# Reshaping a minibinder against an expansin-like EG45 domain

The target is an Expansin-like EG45 domain-containing protein from leotiomyceta.

Target sequence: MLTILPFTAFLGLAAAQTYKASFTKYGAGDSFGSPNCNTKTAACGFYTQPGYSAAVSQNLFGVGPGAGAGPACGTCWKVTANTDSSGNRLSNAGNSIVVQVNNLCPAQGNPLCSQNGLSGTNQYGTNVNFDLCSDSGAAGALFGNSGVGLAVGTATKVSCS

Starting binder sequence: MEYILKMHSPEVQEKLKRIDKLVERLFKKYKLKTLTPGDLERIKNDPDAQEVVRIQEELFEAHKGNEKVVGSLENYLEDMALYYIEKYKNQ

Here is the predicted structure of the unmutated complex.
């Protein structure tokens, strides 16, 4: 009798998670009056050090407002910007950075962050939104200049280490 | 990995640290560079690999139905796999 053991559960081996993503920015001095986003008051209760951080759409974050840290908290993502909000190729298309998720972009009132599950899309056809913390340097590093308010590209899960 | 780990109970943290030790030991012992189906076949009967699976099953059963905890555990284990693949890719 041959018993086939289900060793496929080892470390939960799954294909690398890559999503079509939109990118926005928030932080001190923005038009929403956001506080400095490089603080421990983020939804995950921490911020990256010395790295880039982002809030993510609720479908990826895994919980809504007031529920504390979600399953995505502390995960790291290689984010790559390719086009602007109109679909025109960025001059630095293919530019990428690694960000750590520390905050929630809530679905309610935020069409960019209200996707229905990870196969659903927002108005730019992207599965997830990363709201880059400008105070961490993430927005400047990804967008390359101060005039870009939204970009479209990809996000791929990577090791934080 | 440190931030994800700290969000869990001390009991869960201890079990995840045990998995971490066993996984690195397996990478060194078998000179693994990846975790392909072929690599998994090479290690499947090793007591260390069996212990990793046992602890994983225990963790997921203990938190069955708690999607917040289960999702965080899945992300931590994937982060660990990606970490050791990157660390040992050139051994």
């Amino acid at each position: 009798m041959l018993t086939i053991l289900p060793f496929t559960a080892f470390l939960g081996l799954a294909a690398a998670q890559t999503y079509k993503a939109s990118f926005t920015k928030y932080g001190a001095g923005d038009s929403f009056g956001s506080p400095n986003c490089n603080t421990k008051t983020a939804a995950c209760g921490f911020y990256t050090q010395p790295g880039y951080s982002a809030a993510v759409s609720q479908n990826l974050f895994g919980v809504g407002p007031g529920a504390g840290a979600g399953p995505a908290c502390g995960t790291c993502w290689k984010v790559t910007a390719n086009t602007d909000s109109s679909g025109n190729r960025l001059s630095n298309a293919g530019n990428s950075i690694v960000v750590q998720v520390n905050n929630l972009c809530p679905a309610q009132g935020n069409p960019l962050c209200s996707q229905n599950g990870l196969s659903g899309t927002n108005q730019y056809g992207t599965n997830v939104n990363f709201d880059l913390c400008s105070d961490s340097g993430a927005a400047g590093a990804l967008f390359g200049n101060s005039g870009v308010g939204l970009a479209v590209g990809t996000a791929t899960k990577v090791s934080c280490s | 990995m440190e931030y994800i780990l700290k969000m869990h109970s001390p009991e869960v943290q201890e079990k995840l640290k045990r998995i971490d030790k066993l996984v690195e030991r397996l990478f060194k012992k078998y000179k693994l560079k990846t975790l392909t189906p072929g690599d998994l076949e090479r290690i499947k009967n090793d007591p260390d690999a069996q212990e990793v699976v046992r602890i994983q099953e225990e963790l997921f059963e203990a938190h069955k139905g708690n999607e917040k905890v289960v999702g965080s555990l899945e992300n931590y284990l994937e982060d660990m796999a990606l970490y050791y693949i990157e660390k040992y890719k050139n051994q």

All structures and binding effects described here are computed, and none has been measured.

## The two ends of the binder

The first variant carries K68V in binder helix 5, where the lysine rests against target V63 and hydrogen-bonds to the backbone of A67 and A69. In the prediction, this swap seems to help binding greatly, and the variant becomes the incumbent, the design to beat. Valine lies against target G70 and P71. A compact nonpolar group probably suits that glycine–proline surface better than a long, charged one.

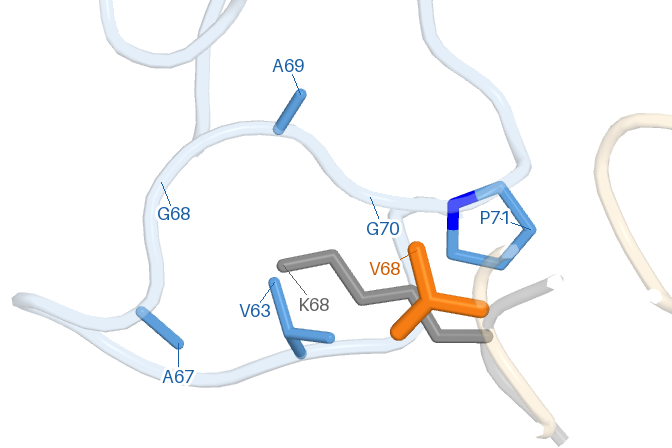
K68V beside target V63 and A67–P71, with the old side chain in gray, the new one in orange and target residues in blue. Each close-up shows one of several predicted models, with close polar atoms joined by dashes; the description keeps to bonds found in a majority of the models.

Next come Y3E and Y83T together. Y3, in helix 1, leans on target F46 and Q100, while Y83, in helix 5, touches target S161. The variant is predicted to bind more tightly and takes over as incumbent. E3 keeps the F46 contact, T83 hydrogen-bonds to target S159 and S161, and binder M1 settles against target G74 and C160. A small hydroxyl side chain plausibly suits the serines, but the credit cannot be divided between the swaps.

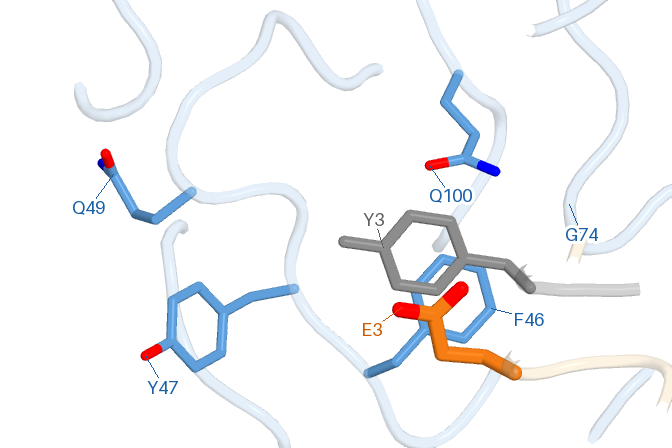
Y3E with target F46, Y47, Q49, G74 and Q100.

## Helix 1 and the binder's N-terminus

M7F replaces a helix 1 methionine that only grazes target C44, F46 and A69. Versus the incumbent, it is expected to bind far worse. The ring reaches target A69, but binder M1 loses G74 and C160, and binder I4 loses C73. In this setting, the rigid ring may unseat the start of the helix.

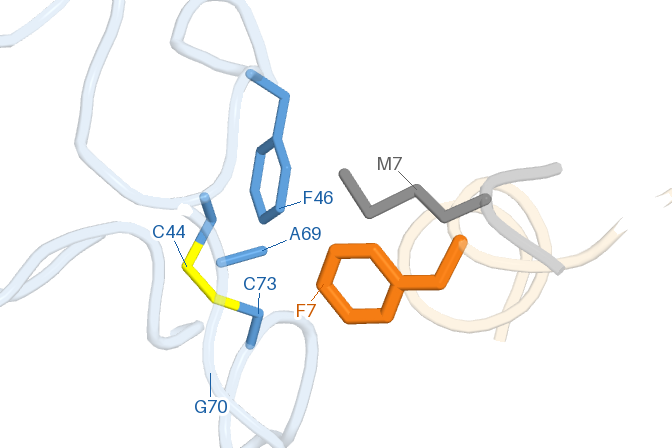
M7F among target C44, F46, A69, G70 and C73.

Another variant combines M7F with E14K and K17R, at two helix 2 positions that have no steady target contact. According to the model, binding decreases sharply. No reliable bound arrangement emerges, so there are no contacts to interpret, and M7F alone already carries a large penalty.

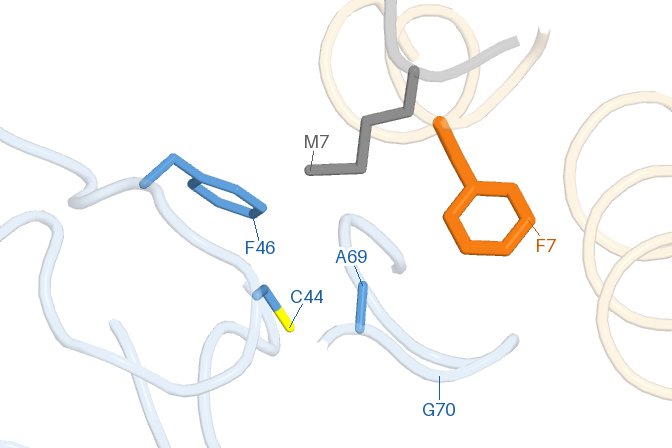
M7F near target C44, F46, A69 and G70.

M1L alters the binder's first residue, which lies against target G74 and C160. Predicted binding seems to suffer badly. Leucine merely brushes those residues and Q100, suggesting that methionine's unbranched, flexible chain reaches a surface that a branched one fits poorly.

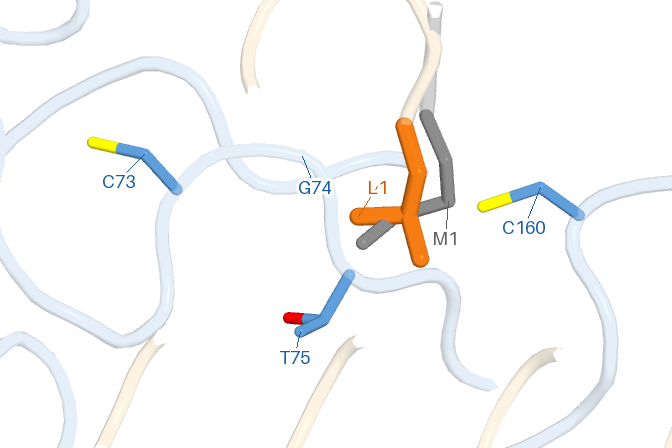
M1L beside target C73, G74, T75 and C160.

## The target's N-terminal stretch and the A69 loop

I19T, L35I and L40V arrive together. I19, in helix 2, grazes target L11; L35, in a loop, touches target L13; and L40, in helix 3, covers target F7 and F10. This variant is modelled as binding more loosely. The binder shifts: T19 has no steady contact, I35 moves onto F10 and L11, V40 scarcely reaches F7, and binder Q56 loses its hydrogen bonds to the target backbone. Smaller or differently branched side chains may cradle this greasy stretch less well, though no swap is isolated.

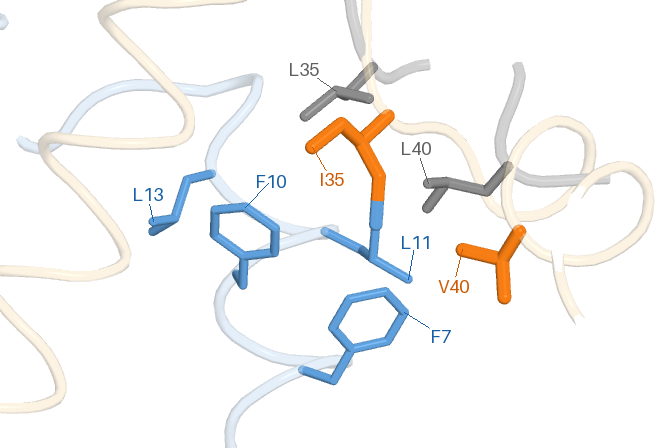
L35I and L40V with target F7, F10, L11 and L13.

H8L changes a loop residue just after helix 1 that has no steady hold on the target. Against the incumbent, its computed binding is worse. Leucine makes no steady contact either, while binder M1 gains target T75 and binder I4 loses G74. Any effect is probably indirect, and these contacts do not explain it.

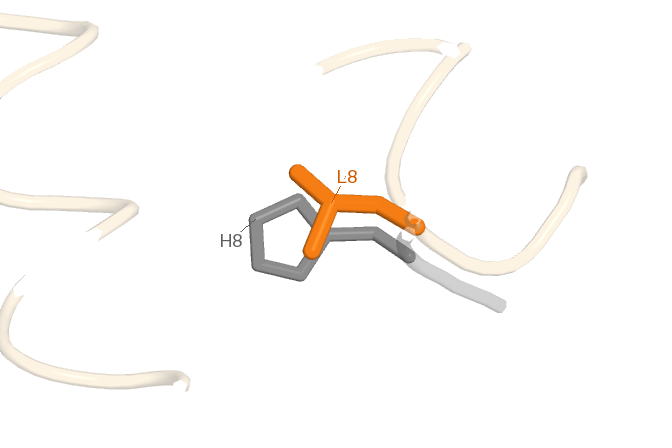
H8L, with no target residue close enough to be drawn.

M7F now appears with S72M. The incumbent's M7 has only glancing contacts, and S72, in helix 5, just brushes target P71. The model leaves binding essentially unaffected, so the incumbent stays. Binder F7 meets target A69, M72 lies on A69 and G70, and binder K6 gains a hydrogen bond to the backbone of target G45. S72M evidently offsets the cost of M7F, perhaps by helping the ring settle against the same loop.

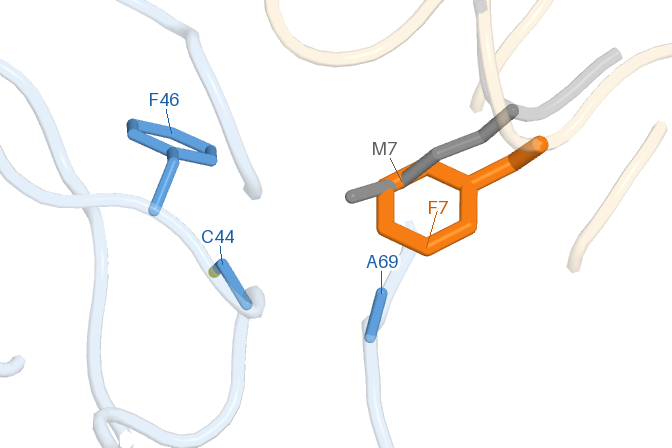
M7F beside target C44, F46 and A69.

The next variant makes M1I, Q56E and L77F. M1 sits on target G74 and C160; Q56, in helix 4, hydrogen-bonds to the backbone of target A9 and L11; and L77, in helix 5, rests on L11. The set seems to hurt predicted binding severely. The binder moves, I1 and F77 make only faint contacts, and E56 turns to target F7. Glutamate lacks glutamine's amide hydrogen-bond donor, which could matter beside a backbone, but any of the three swaps may be responsible.

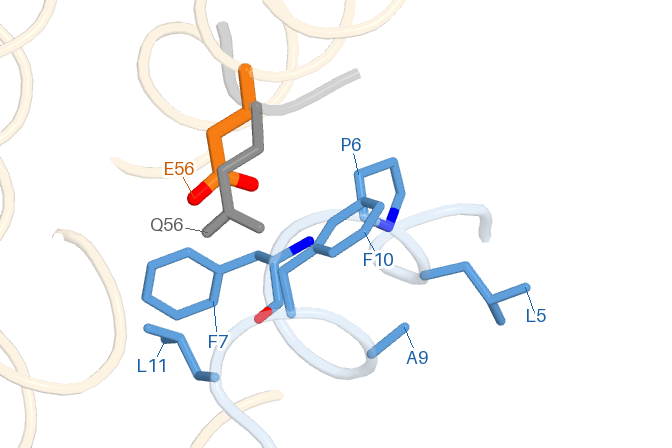
Q56E with target L5, P6, F7, A9, F10 and L11.

S72M by itself replaces the serine at the edge of target P71. It is predicted to bind much like the incumbent and is not kept. Methionine again covers target A69 and G70, so added contact does not automatically bring a gain.

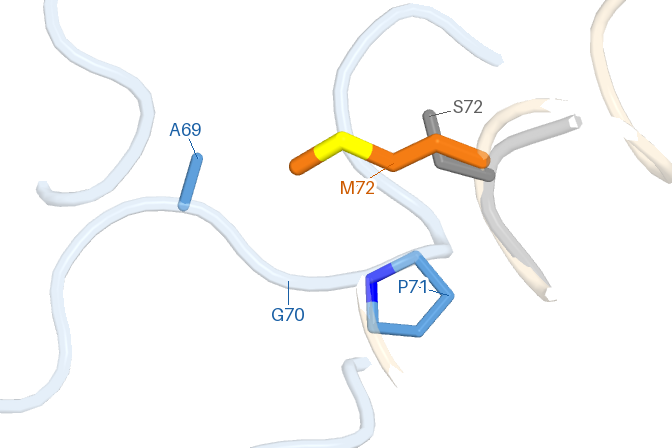
S72M beside target A69, G70 and P71.

M7F, H8L and S72M are then combined, at positions where the incumbent touches the target lightly or not steadily. Versus the incumbent, the trio is expected to bind better, and all three swaps are carried forward. Binder F7 and M72 share target A69, K6 bonds to the G45 backbone, and binder N75 bonds to target K157. Adding H8L is what separates this from the neutral pair, yet L8 still has no steady target contact. It may help position helix 1 once the other two are present. None of these swaps helps alone, so their value depends on their neighbours.

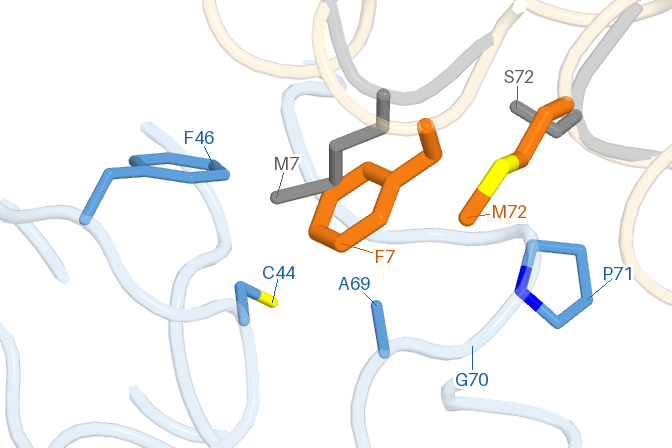
M7F and S72M with target C44, F46, A69, G70 and P71.

K44Q removes a helix 3 charge that only skims target F7. The swap seems not to matter for predicted binding and is left behind. Glutamine skims target T3 and I4 instead, as might be expected of a peripheral position.

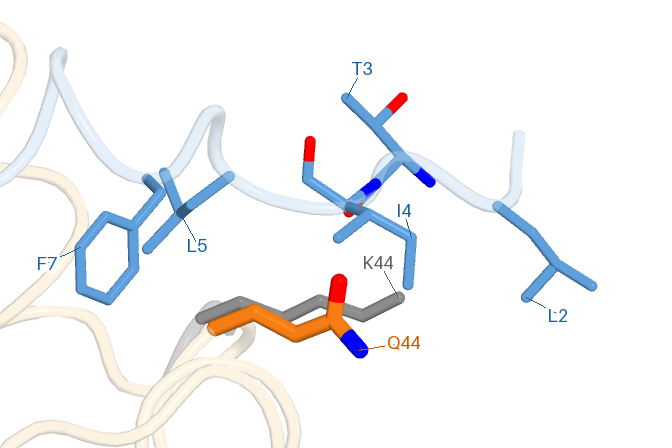
K44Q near target L2, T3, I4, L5 and F7.

## Helix 5 and the flank of helix 1

V68K and T83Y restore two starting residues, accompanied by M72L. In the incumbent, V68 covers target G70 and P71, M72 touches A69, and T83 hydrogen-bonds to S159. The variant is computed to bind far more loosely. It yields no trustworthy docked structure, so the contacts offer no explanation, although the loss agrees with the earlier advantage of valine over lysine.

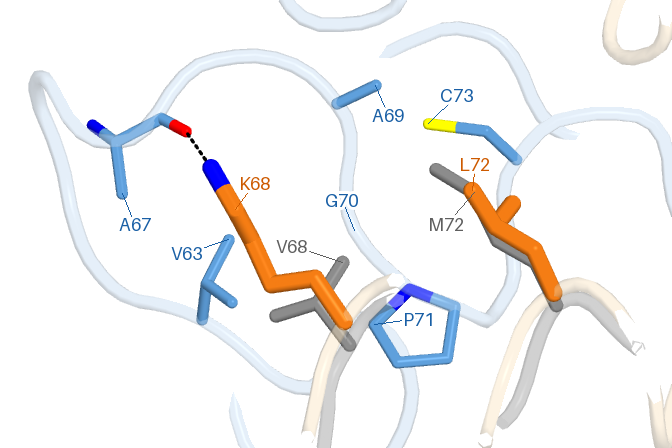
V68K and M72L with target V63, A67, A69, G70, P71 and C73.

K6D is paired with E41N. K6, in helix 1, bonds to the backbone of target G45, whereas E41, in helix 3, has no steady partner. Relative to the incumbent, predicted binding is worse. Neither new residue holds the target. Short, acidic aspartate cannot donate lysine's hydrogen bond, making K6D the likelier cause, though it is not tested alone.

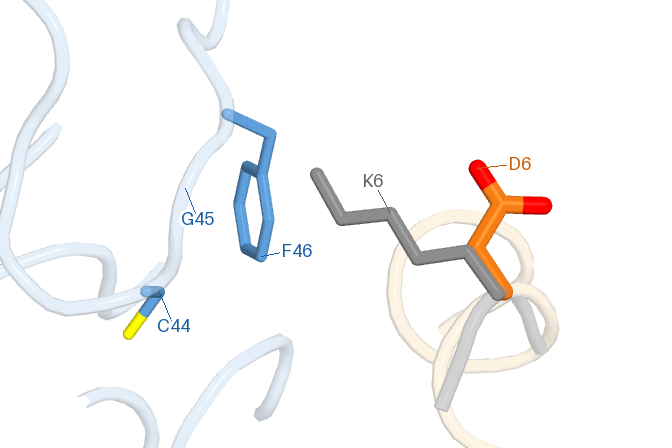
K6D beside target C44, G45 and F46.

E78R reverses a charge in helix 5. The glutamate forms a salt bridge with target K157, hydrogen-bonds to Q17, touches G12 and pairs its backbone with that of L11. According to the model, binding falls steeply. Arginine retains only Q17, the binder shifts, and N75 loses its bond to K157. Placing a positive charge beside that lysine probably disrupts the surrounding network.

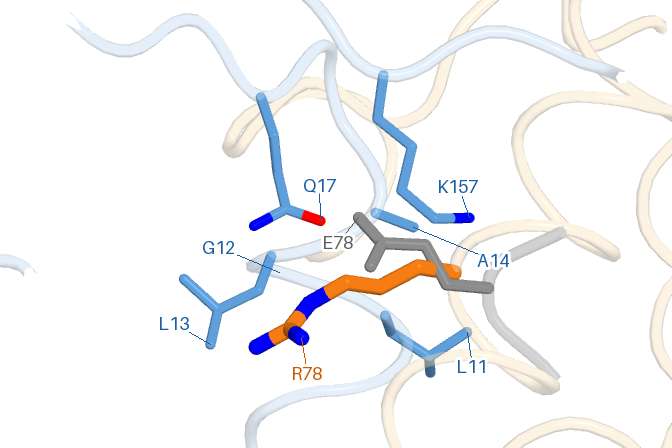
E78R with target L11–A14, Q17 and K157.

V68R and M72L change the binder residues lying on target G70 and P71, and on A69, respectively. The pair seems to hurt predicted binding greatly. R68 hydrogen-bonds to the A69 backbone, much as the starting lysine did, and L72 moves to P71. Such a bond appears a poor trade for valine's close fit, although M72L may share the blame.

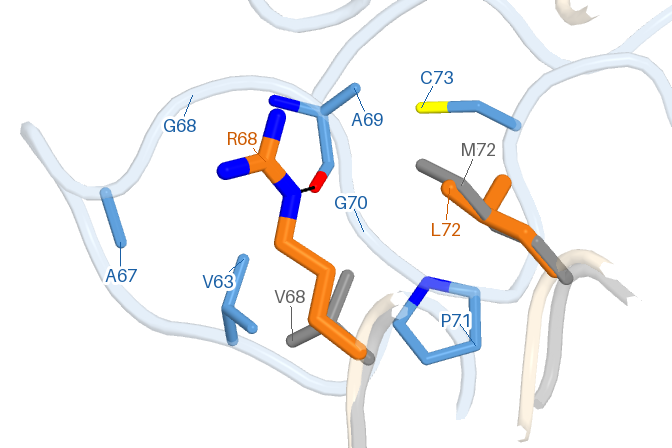
V68R and M72L with target V63, A67–P71 and C73.

## What the target wants

The best design carries Y3E, M7F, H8L, K68V, S72M and Y83T. Its interface is modelled with confidence, and it is predicted to bind far better than the start.

Its sequence: MEEILKFLSPEVQEKLKRIDKLVERLFKKYKLKTLTPGDLERIKNDPDAQEVVRIQEELFEAHKGNEVVVGMLENYLEDMALTYIEKYKNQ

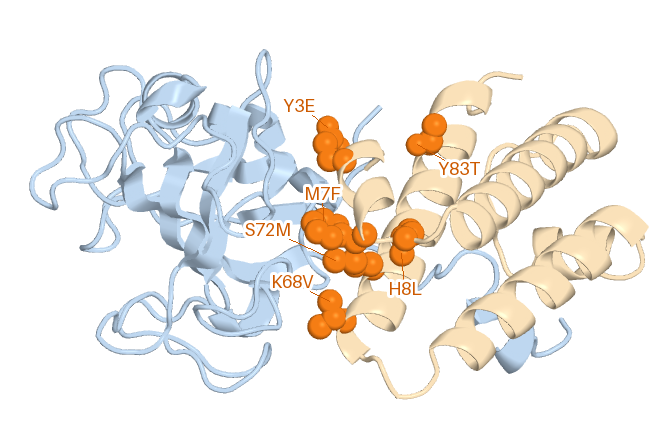
The whole final complex, with the target in pale blue, the binder in pale orange and side chains that differ from the start as orange spheres.

The predictions most clearly favor three binder residues: compact, nonpolar V68 on target G70 and P71, acidic E78 beside target K157 and Q17, and flexible M1 on target G74 and C160. They favor binder F7 and M72 around target A69 when both are accompanied by L8.

Evidence from combined swaps is less certain. It supports nonpolar L35, L40 and L77 around target F7–L13, hydrogen-bond donors Q56 and K6 facing the target backbone, and polar E3 and T83 near target Q100 and S159. Binder position 44 accepts either lysine or glutamine.

The predictions argue against long, positive side chains at binder positions 68 and 78, branched ones at position 1, and M7F or H8L in isolation. More tentatively, they disfavor acids at 6 and 56 and trimming the side chains that hold the target's hydrophobic N-terminal stretch.